# Binding around a glutamate of a Hathewaya sensory transduction regulator

A glutamate sits on a strand near the middle of the site, its acidic group next to aromatic and aliphatic side chains. It belongs to the target, a bacterial sensory transduction regulator from Hathewaya, possibly represented here by a single domain. The minibinder, 63 residues long, meets this surface with two helices and the loop between them. All structures and outcomes below express a prediction model's view of the interface, and none is a laboratory measurement.

Target sequence: MKKVDIFESFIVEKEIEDAFEKAVQDDVHYYKSVFQNQFGNFEYCVIIYPTPVVEVITKVIDLTGHKAISKALETINEFNMRSKGIKYYIDKRNNVSVTYEFVGSDEEFDPDKVLGTALAYFKAMEKDMAELMIILEKEKSKVTN

Starting binder: MTEEERDELYKNQLRVAKEYQKLAAEGKRPPSPDAGSESVEEIVERHLEDMAEYYDPRGRPRE

Modelled complex:
């Protein structure tokens, strides 16, 4: 049974199928939904590749117009040093993004563990987001004129 | 996380997603963080552009 079939059966079983917008391109399956934390609503995407990889990604802060890109890079490097299982990066459009991934066979794939773990990490990252937002605010105030 | 906690997490996910979809359908902006909003097709396009130097469209490393 392929990971896609396993995942689609899982979201039906858990009655969360309607929480997802779906796209397929090049045999890569994309499932968009939203999570909520103290800072608001954030869109995330489960990406199921025809390789052994499943990614869960979210874009959390748009840095466009911020002069703090260098400080943000420094800060997320520290987050990556202390985190277990997630990766922060700044994408080509200057967004701070976070990814969680599973690498394994169809037989090893447990969508309950993969999605549930990703969502737990996205909730736990509130602390990192708060730290980053404080730093970004400090950088804005350094240029008052 | 217990199975019960995880089940509650999924119920909350459905509730939040339904509310978000409703606001979008009414042409309202959902309560937004600094991250903005994208369709699933826009996410696909952005993801492929971001990864194109390193991976083909199926997620295989380029040679």
């Amino acid at each position: 049974m392929k990971k896609v079939d396993i995942f689609e059966s899982f979201i039906v079983e858990k009655e969360i199928e309607d929480a997802f917008e779906k796209a397929v391109q090049d045999d890569v399956h994309y499932y968009k939904s939203v999570f909520q934390n103290q800072f608001g609503n954030f869109e995330y995407c489960v990406i199921i590749y025809p390789t052994p990889v499943v990614e869960v990604i979210t874009k959390v802060i748009d840095l466009t117009g911020h002069k703090a890109i260098s400080k943000a890079l420094e800060t997320i490097n520290e987050f990556n040093m202390r985190s277990k299982g997630i990766k922060y990066y700044i994408d080509k459009r200057n967004n701070v993004s976070v990814t969680y991934e599973f690498v394994g066979s169809d037989e090893e794939f447990d969508p309950d563990k993969v999605l549930g773990t990703a969502l737990a990490y996205f909730k736990a990252m509130e602390k990192d987001m708060a730290e980053l937002m404080i730093i970004l605010e400090k950088e804005k105030s350094k240029v008052t004129n | 996380m217990t199975e019960e906690e995880r089940d509650e997490l999924y119920k909350n996910q459905l509730r939040v997603a339904k509310e978000y979809q409703k606001l979008a359908a009414e042409g309202k902006r959902p309560p937004s963080p600094d991250a903005g909003s994208e369709s699933v097709e826009e996410i696909v396009e952005r993801h492929l552009e971001d990864m194109a130097e390193y991976y083909d469209p199926r997620g295989r490393p380029r040679e």

Each round makes replacements in the reference, the best design so far, and is compared with it.

## The second helix and its flanks

Round 1 replaces Met1, which grazes target Ala120, with Leu, and Arg46, salt-bridged to target Asp91, with Glu. The pair is likely detrimental to predicted binding. Leu1 rests on Ala120, while Glu46 pairs with target Lys59, which binder Glu38 releases. Losing the Asp91 and Glu38 bridges may outweigh the new one.

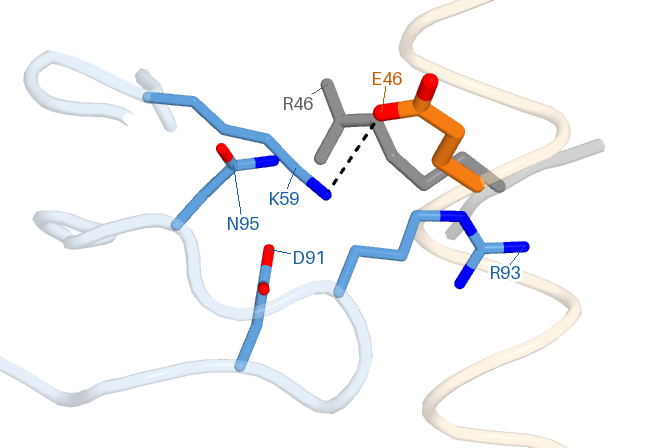
Arg46 to Glu near Lys59, Asp91 and Arg93, with the old side chain gray, the new one orange and target residues blue. These views use one predicted model apiece and draw its polar contacts as dashes; the text follows the consensus of the predictions, so the two can differ.

Round 2 changes Val16 to His and His47 to Leu. In the first helix, Val16 touches target Gln36; in the second, His47 lies against target Ile47 and hydrogen-bonds to Tyr49. The modelled binder probably holds far less tightly. It cannot be placed reliably, so the cause is uncertain, although leucine cannot supply that hydrogen bond.

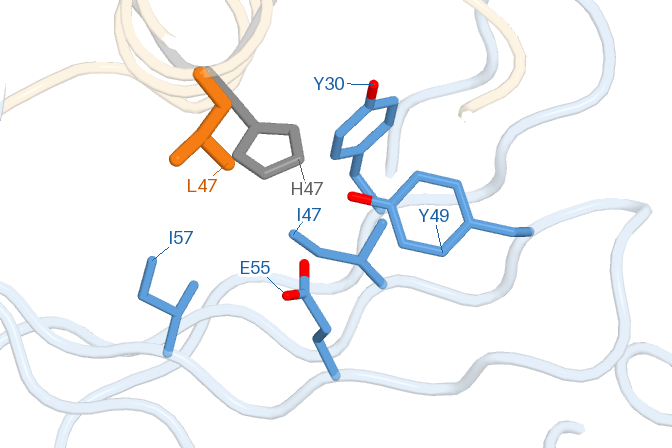
His47 to Leu near target Ile47, Tyr49 and Glu55.

Round 3 changes Pro57, which lies against target Asp26 in the binder's tail, to Arg. In the predictions, this appears to compromise binding. No dependable pose emerges; proline's rigidity may matter more here than a possible salt bridge.

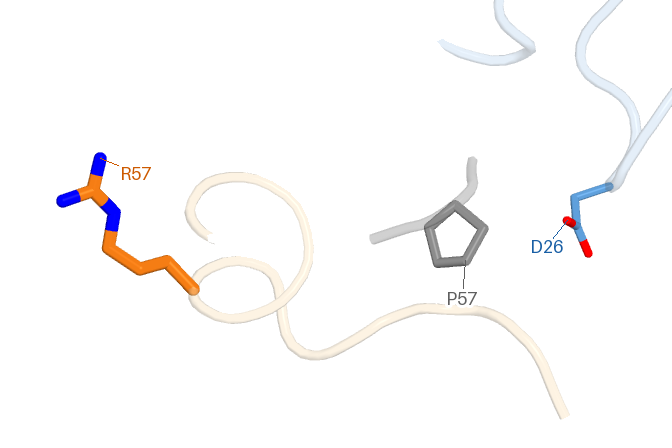
Pro57 to Arg beside target Asp26, with the variant laid onto the earlier design's pose.

## The first helix and the connecting loop

Round 4 combines Val16 to Lys, beside target Gln36, with Glu38 to Asp. Glu38 bridges to target Lys59 and makes backbone hydrogen bonds with Lys32 and Glu43. The computed verdict is a greatly impaired binder. Its placement is again uncertain: aspartate may be too short, or lysine may suit position 16 poorly.

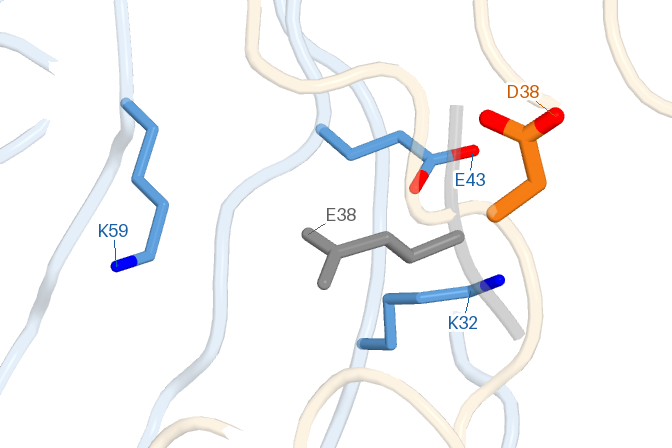
Glu38 to Asp near target Lys32, Glu43 and Lys59.

Round 5 tries Val16 to Thr, again at Gln36, with Ser39 to Leu, where serine only brushes target Lys32. In silico, affinity should be about unchanged. Thr16 touches target Val34 and Gln36, and Leu39 scarcely reaches Asn41. Threonine's valine-like shape may explain the tolerance. The starting design remains the reference.

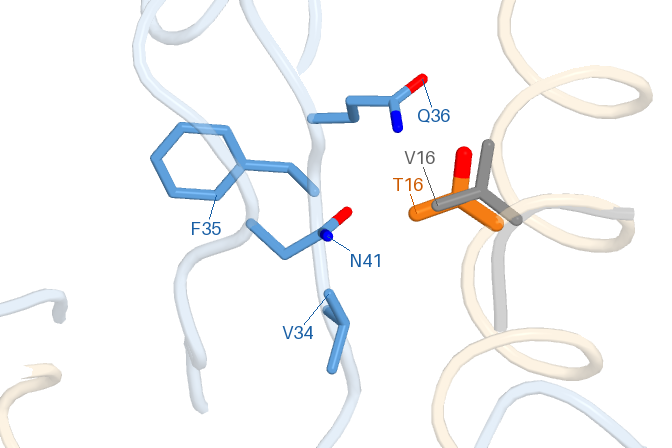
Val16 to Thr near target Val34 and Gln36.

Round 6 changes Gln21 to Phe and Asp34 to Leu. Gln21 hydrogen-bonds to the backbone of target Asp18, and Asp34 pairs backbone to backbone with target Asp62. Together they are likely beneficial for predicted binding, and both enter the reference. Phe21 spreads over target Ala19, Glu21, Lys32 and Ser33, while Leu34 keeps the backbone bond and meets Phe39 and Phe42. Burying more nonpolar surface plausibly explains the joint gain.

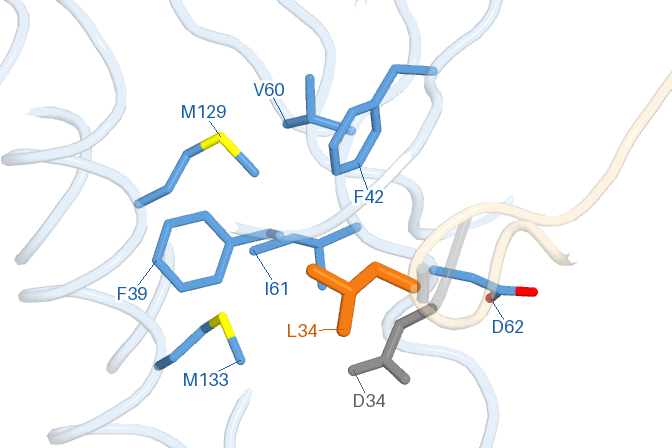
Asp34 to Leu near target Phe39, Phe42 and Asp62.

Round 7 changes Leu34, lodged against those phenylalanines, to Phe, and Arg60, at the fringe of target Thr51, to Gln. The predicted complex is probably less tight. Gln60 settles on Thr51, but Phe34 contacts Lys59 and gives up the aromatic neighbours and the Asp62 bond. The ring may be too bulky.

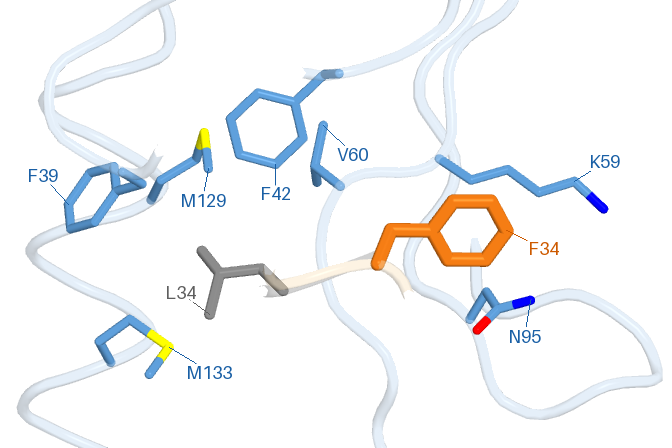
Leu34 to Phe near target Phe39, Phe42 and Lys59.

## The target's helices and neighbouring strands

Round 8 changes Tyr10 to Lys. The tyrosine hydrogen-bonds to target Asp112 and covers Leu115, Gly116 and Leu119. The replacement appears to boost computed binding and is carried forward. Lys10 forms a salt bridge with Asp112 and still lies over Gly116. Binder Arg6 lost its bridge to that aspartate in round 6, so a new positive partner may be worth more than the ring.

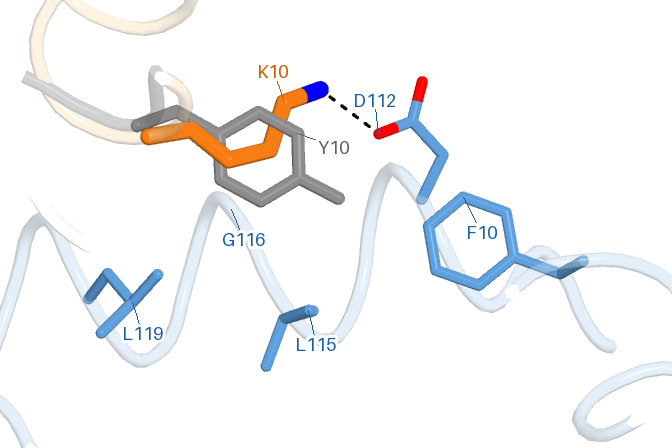
Tyr10 to Lys near target Asp112, Gly116 and Leu119.

Round 9 pairs Phe21 to Ala with Val40 to Pro. Phe21 covers target residues 19 to 21, Lys32 and Ser33; Val40 touches target residues 21 to 23 and Lys32. The model's verdict is a severely impaired binder. Ala21 retains only Ala19, and Pro40 loses Lys22 and Ala23. Thinner packing on adjoining patches is a likely cause.

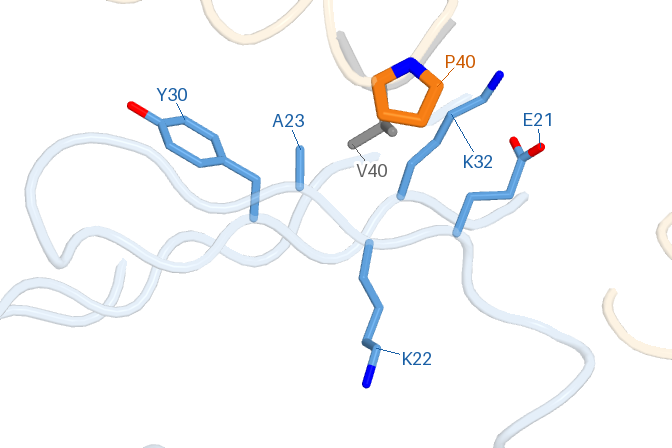
Val40 to Pro near target Glu21, Lys22, Ala23 and Lys32.

Round 10 changes Val16, against target Gln36, to Ile, and Arg58, against target Asp26 and Pro50, to Gln. In silico, the pair should raise affinity, and both are kept. Ile16 stays on Gln36, while Gln58 preserves the packing and adds a hydrogen bond to the Asp26 backbone. That bond or the larger isoleucine could be responsible.

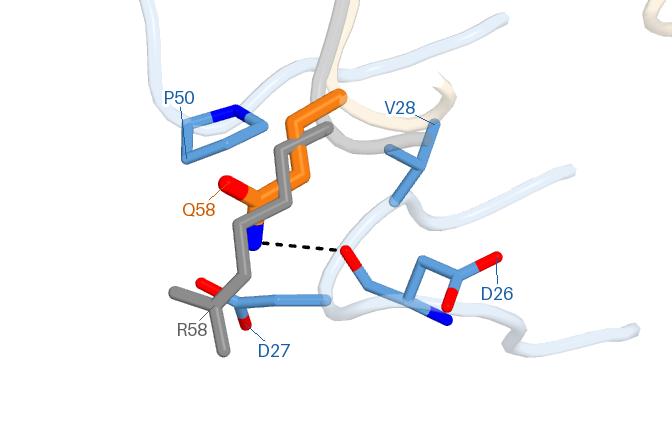
Arg58 to Gln near target Asp26 and Pro50.

Round 11 changes Arg6, now hydrogen-bonded to target Thr117, to Pro, and Leu48, in light contact with target Gln25 and Tyr30, to Gln. This is likely very detrimental to modelled binding. Gln48 hydrogen-bonds to Gln25, but Pro6 finds no lasting partner, and binder Lys10 and Leu14 lose target Leu119 and Leu115, respectively. Proline may disturb the first helix.

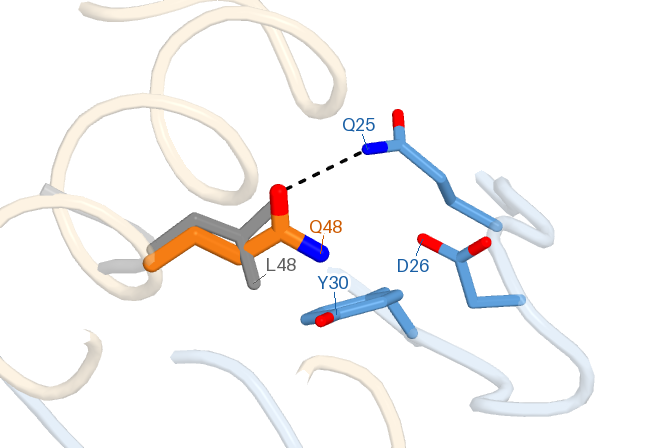
Leu48 to Gln near target Gln25 and Tyr30.

Round 12 changes Lys18 to Gly. The lysine lies along target Ile16, Asp18 and Ala19 and hydrogen-bonds to the Glu15 backbone. The predicted binder probably holds much less tightly. Gly18 hardly reaches the target, and binder Tyr20 loses its bond to Glu43. Glycine removes the packing and may also loosen the helix.

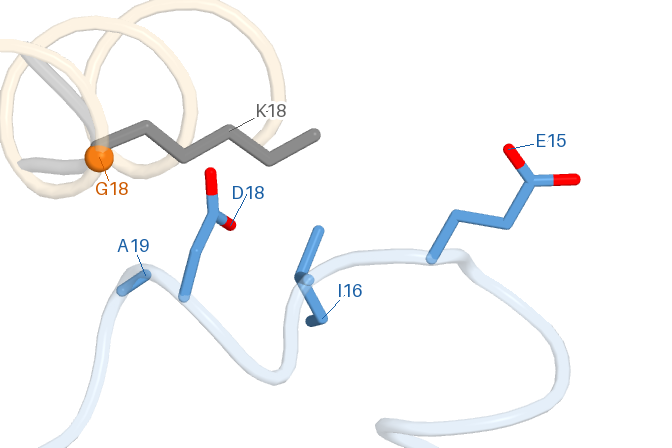
Lys18 to Gly near target Glu15, Ile16, Asp18 and Ala19.

## Around Glu43 and the aromatic patch

Round 13 changes Tyr20 to Phe. Tyr20 rests on target Val34 and Asn41 and hydrogen-bonds to Glu43, the glutamate introduced at the outset. The replacement appears to compromise predicted binding severely. Phe20 keeps the packing but lacks the hydroxyl, suggesting that a ring beside this carboxylate needs to offer it a hydrogen bond.

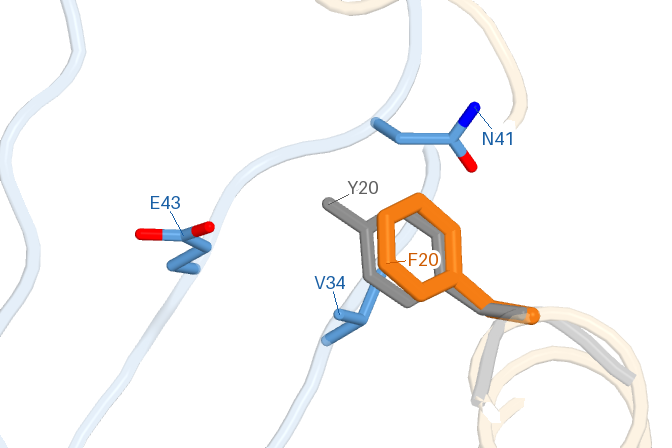
Tyr20 to Phe near target Val34, Asn41 and Glu43.

Round 14 combines Leu34 to Pro with Ser37 to Ala. Leu34 now contacts target Phe39, Phe42, Ile61 and Met133 and bonds to the Asp62 backbone; Ser37 hydrogen-bonds to Glu43. The computed verdict is an impaired binder. Pro34 keeps only Phe42, and Glu43 loses its bonds to positions 37 and 20. Either replacement could account for the decline.

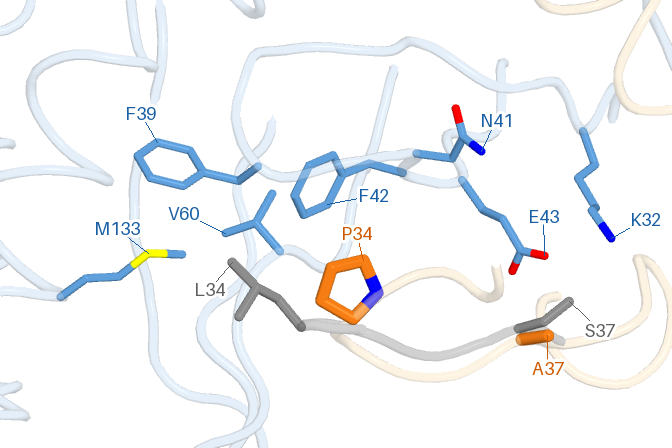
Leu34 to Pro and Ser37 to Ala near target Phe39, Phe42 and Glu43.

Round 15 changes Leu34 to Lys within the same nonpolar cluster. In silico, affinity should fall. Lys34 retains Phe42 alone, and its backbone pairs with Asn41 instead of Asp62. A charged side chain presumably fits this patch less well.

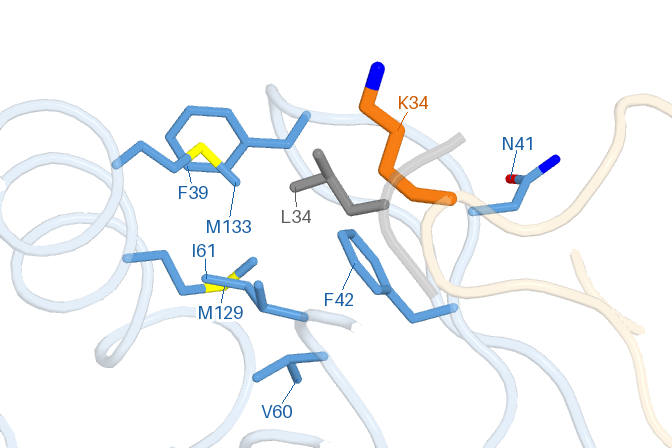
Leu34 to Lys near target Phe39, Asn41, Phe42 and Met133.

## The strand surfaces on either side

Round 16 changes Arg46, which bridges to target Asp91 between Lys59 and Arg93, to Lys. This is likely detrimental to predicted binding. Lys46 gains a backbone hydrogen bond with Arg93, but sits near its positive charge and loses Asp91. As the glutamate variant also lost that bridge, arginine's reach and broad charged group seem to matter.

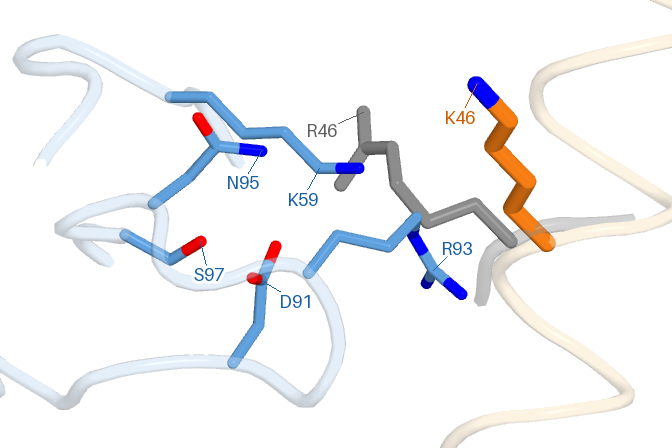
Arg46 to Lys near target Lys59, Asp91 and Arg93.

Round 17 changes Phe21, spread across target residues 19 to 21 and 32 to 34, to Gly. The modelled binder probably holds less tightly. Gly21 merely skims Asp18, supporting a packing role for the ring. The decline is smaller than in round 9, hinting that Pro40 contributed there, although the references differ.

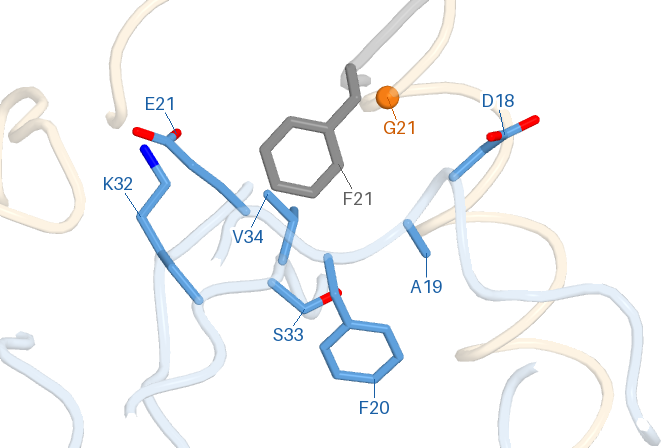
Phe21 to Gly near target Asp18, Ala19, Lys32 and Val34.

## What the target asks of a binder

The best design is that of round 10, carrying Tyr10 to Lys, Val16 to Ile, Gln21 to Phe, Asp34 to Leu and Arg58 to Gln. Its interface is modelled with confidence, and its predicted binding is far better than the starting design's.

Final binder: MTEEERDELKKNQLRIAKEYFKLAAEGKRPPSPLAGSESVEEIVERHLEDMAEYYDPQGRPRE

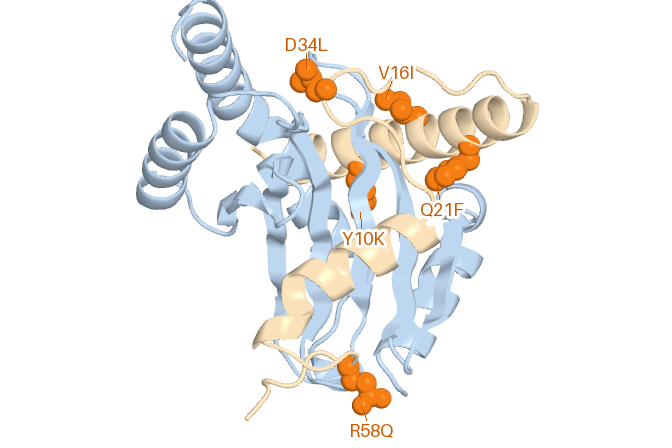
The whole final complex, with the target pale blue, the binder pale orange and side chains that differ from the start as orange spheres.

The predictions favor a first helix offering Lys10 to target Asp112, Lys18 along Glu15 to Ala19, the Tyr20 hydroxyl to Glu43, and a broad nonpolar ring at position 21. They favor leucine at 34 against target Phe39 and Phe42, arginine at 46 for Asp91, and proline at 57 beside Asp26. Evidence from paired replacements more tentatively supports a branched, uncharged residue at 16, glutamine at 58, and retaining Ser37, Glu38, Val40 and His47.

They disfavor glycine at 18 or 21, phenylalanine at 20, and lysine at 34 or 46. Proline at 6, 34 or 40, phenylalanine at 34 and glutamate at 46 also seem best avoided, although each was tried only alongside another replacement.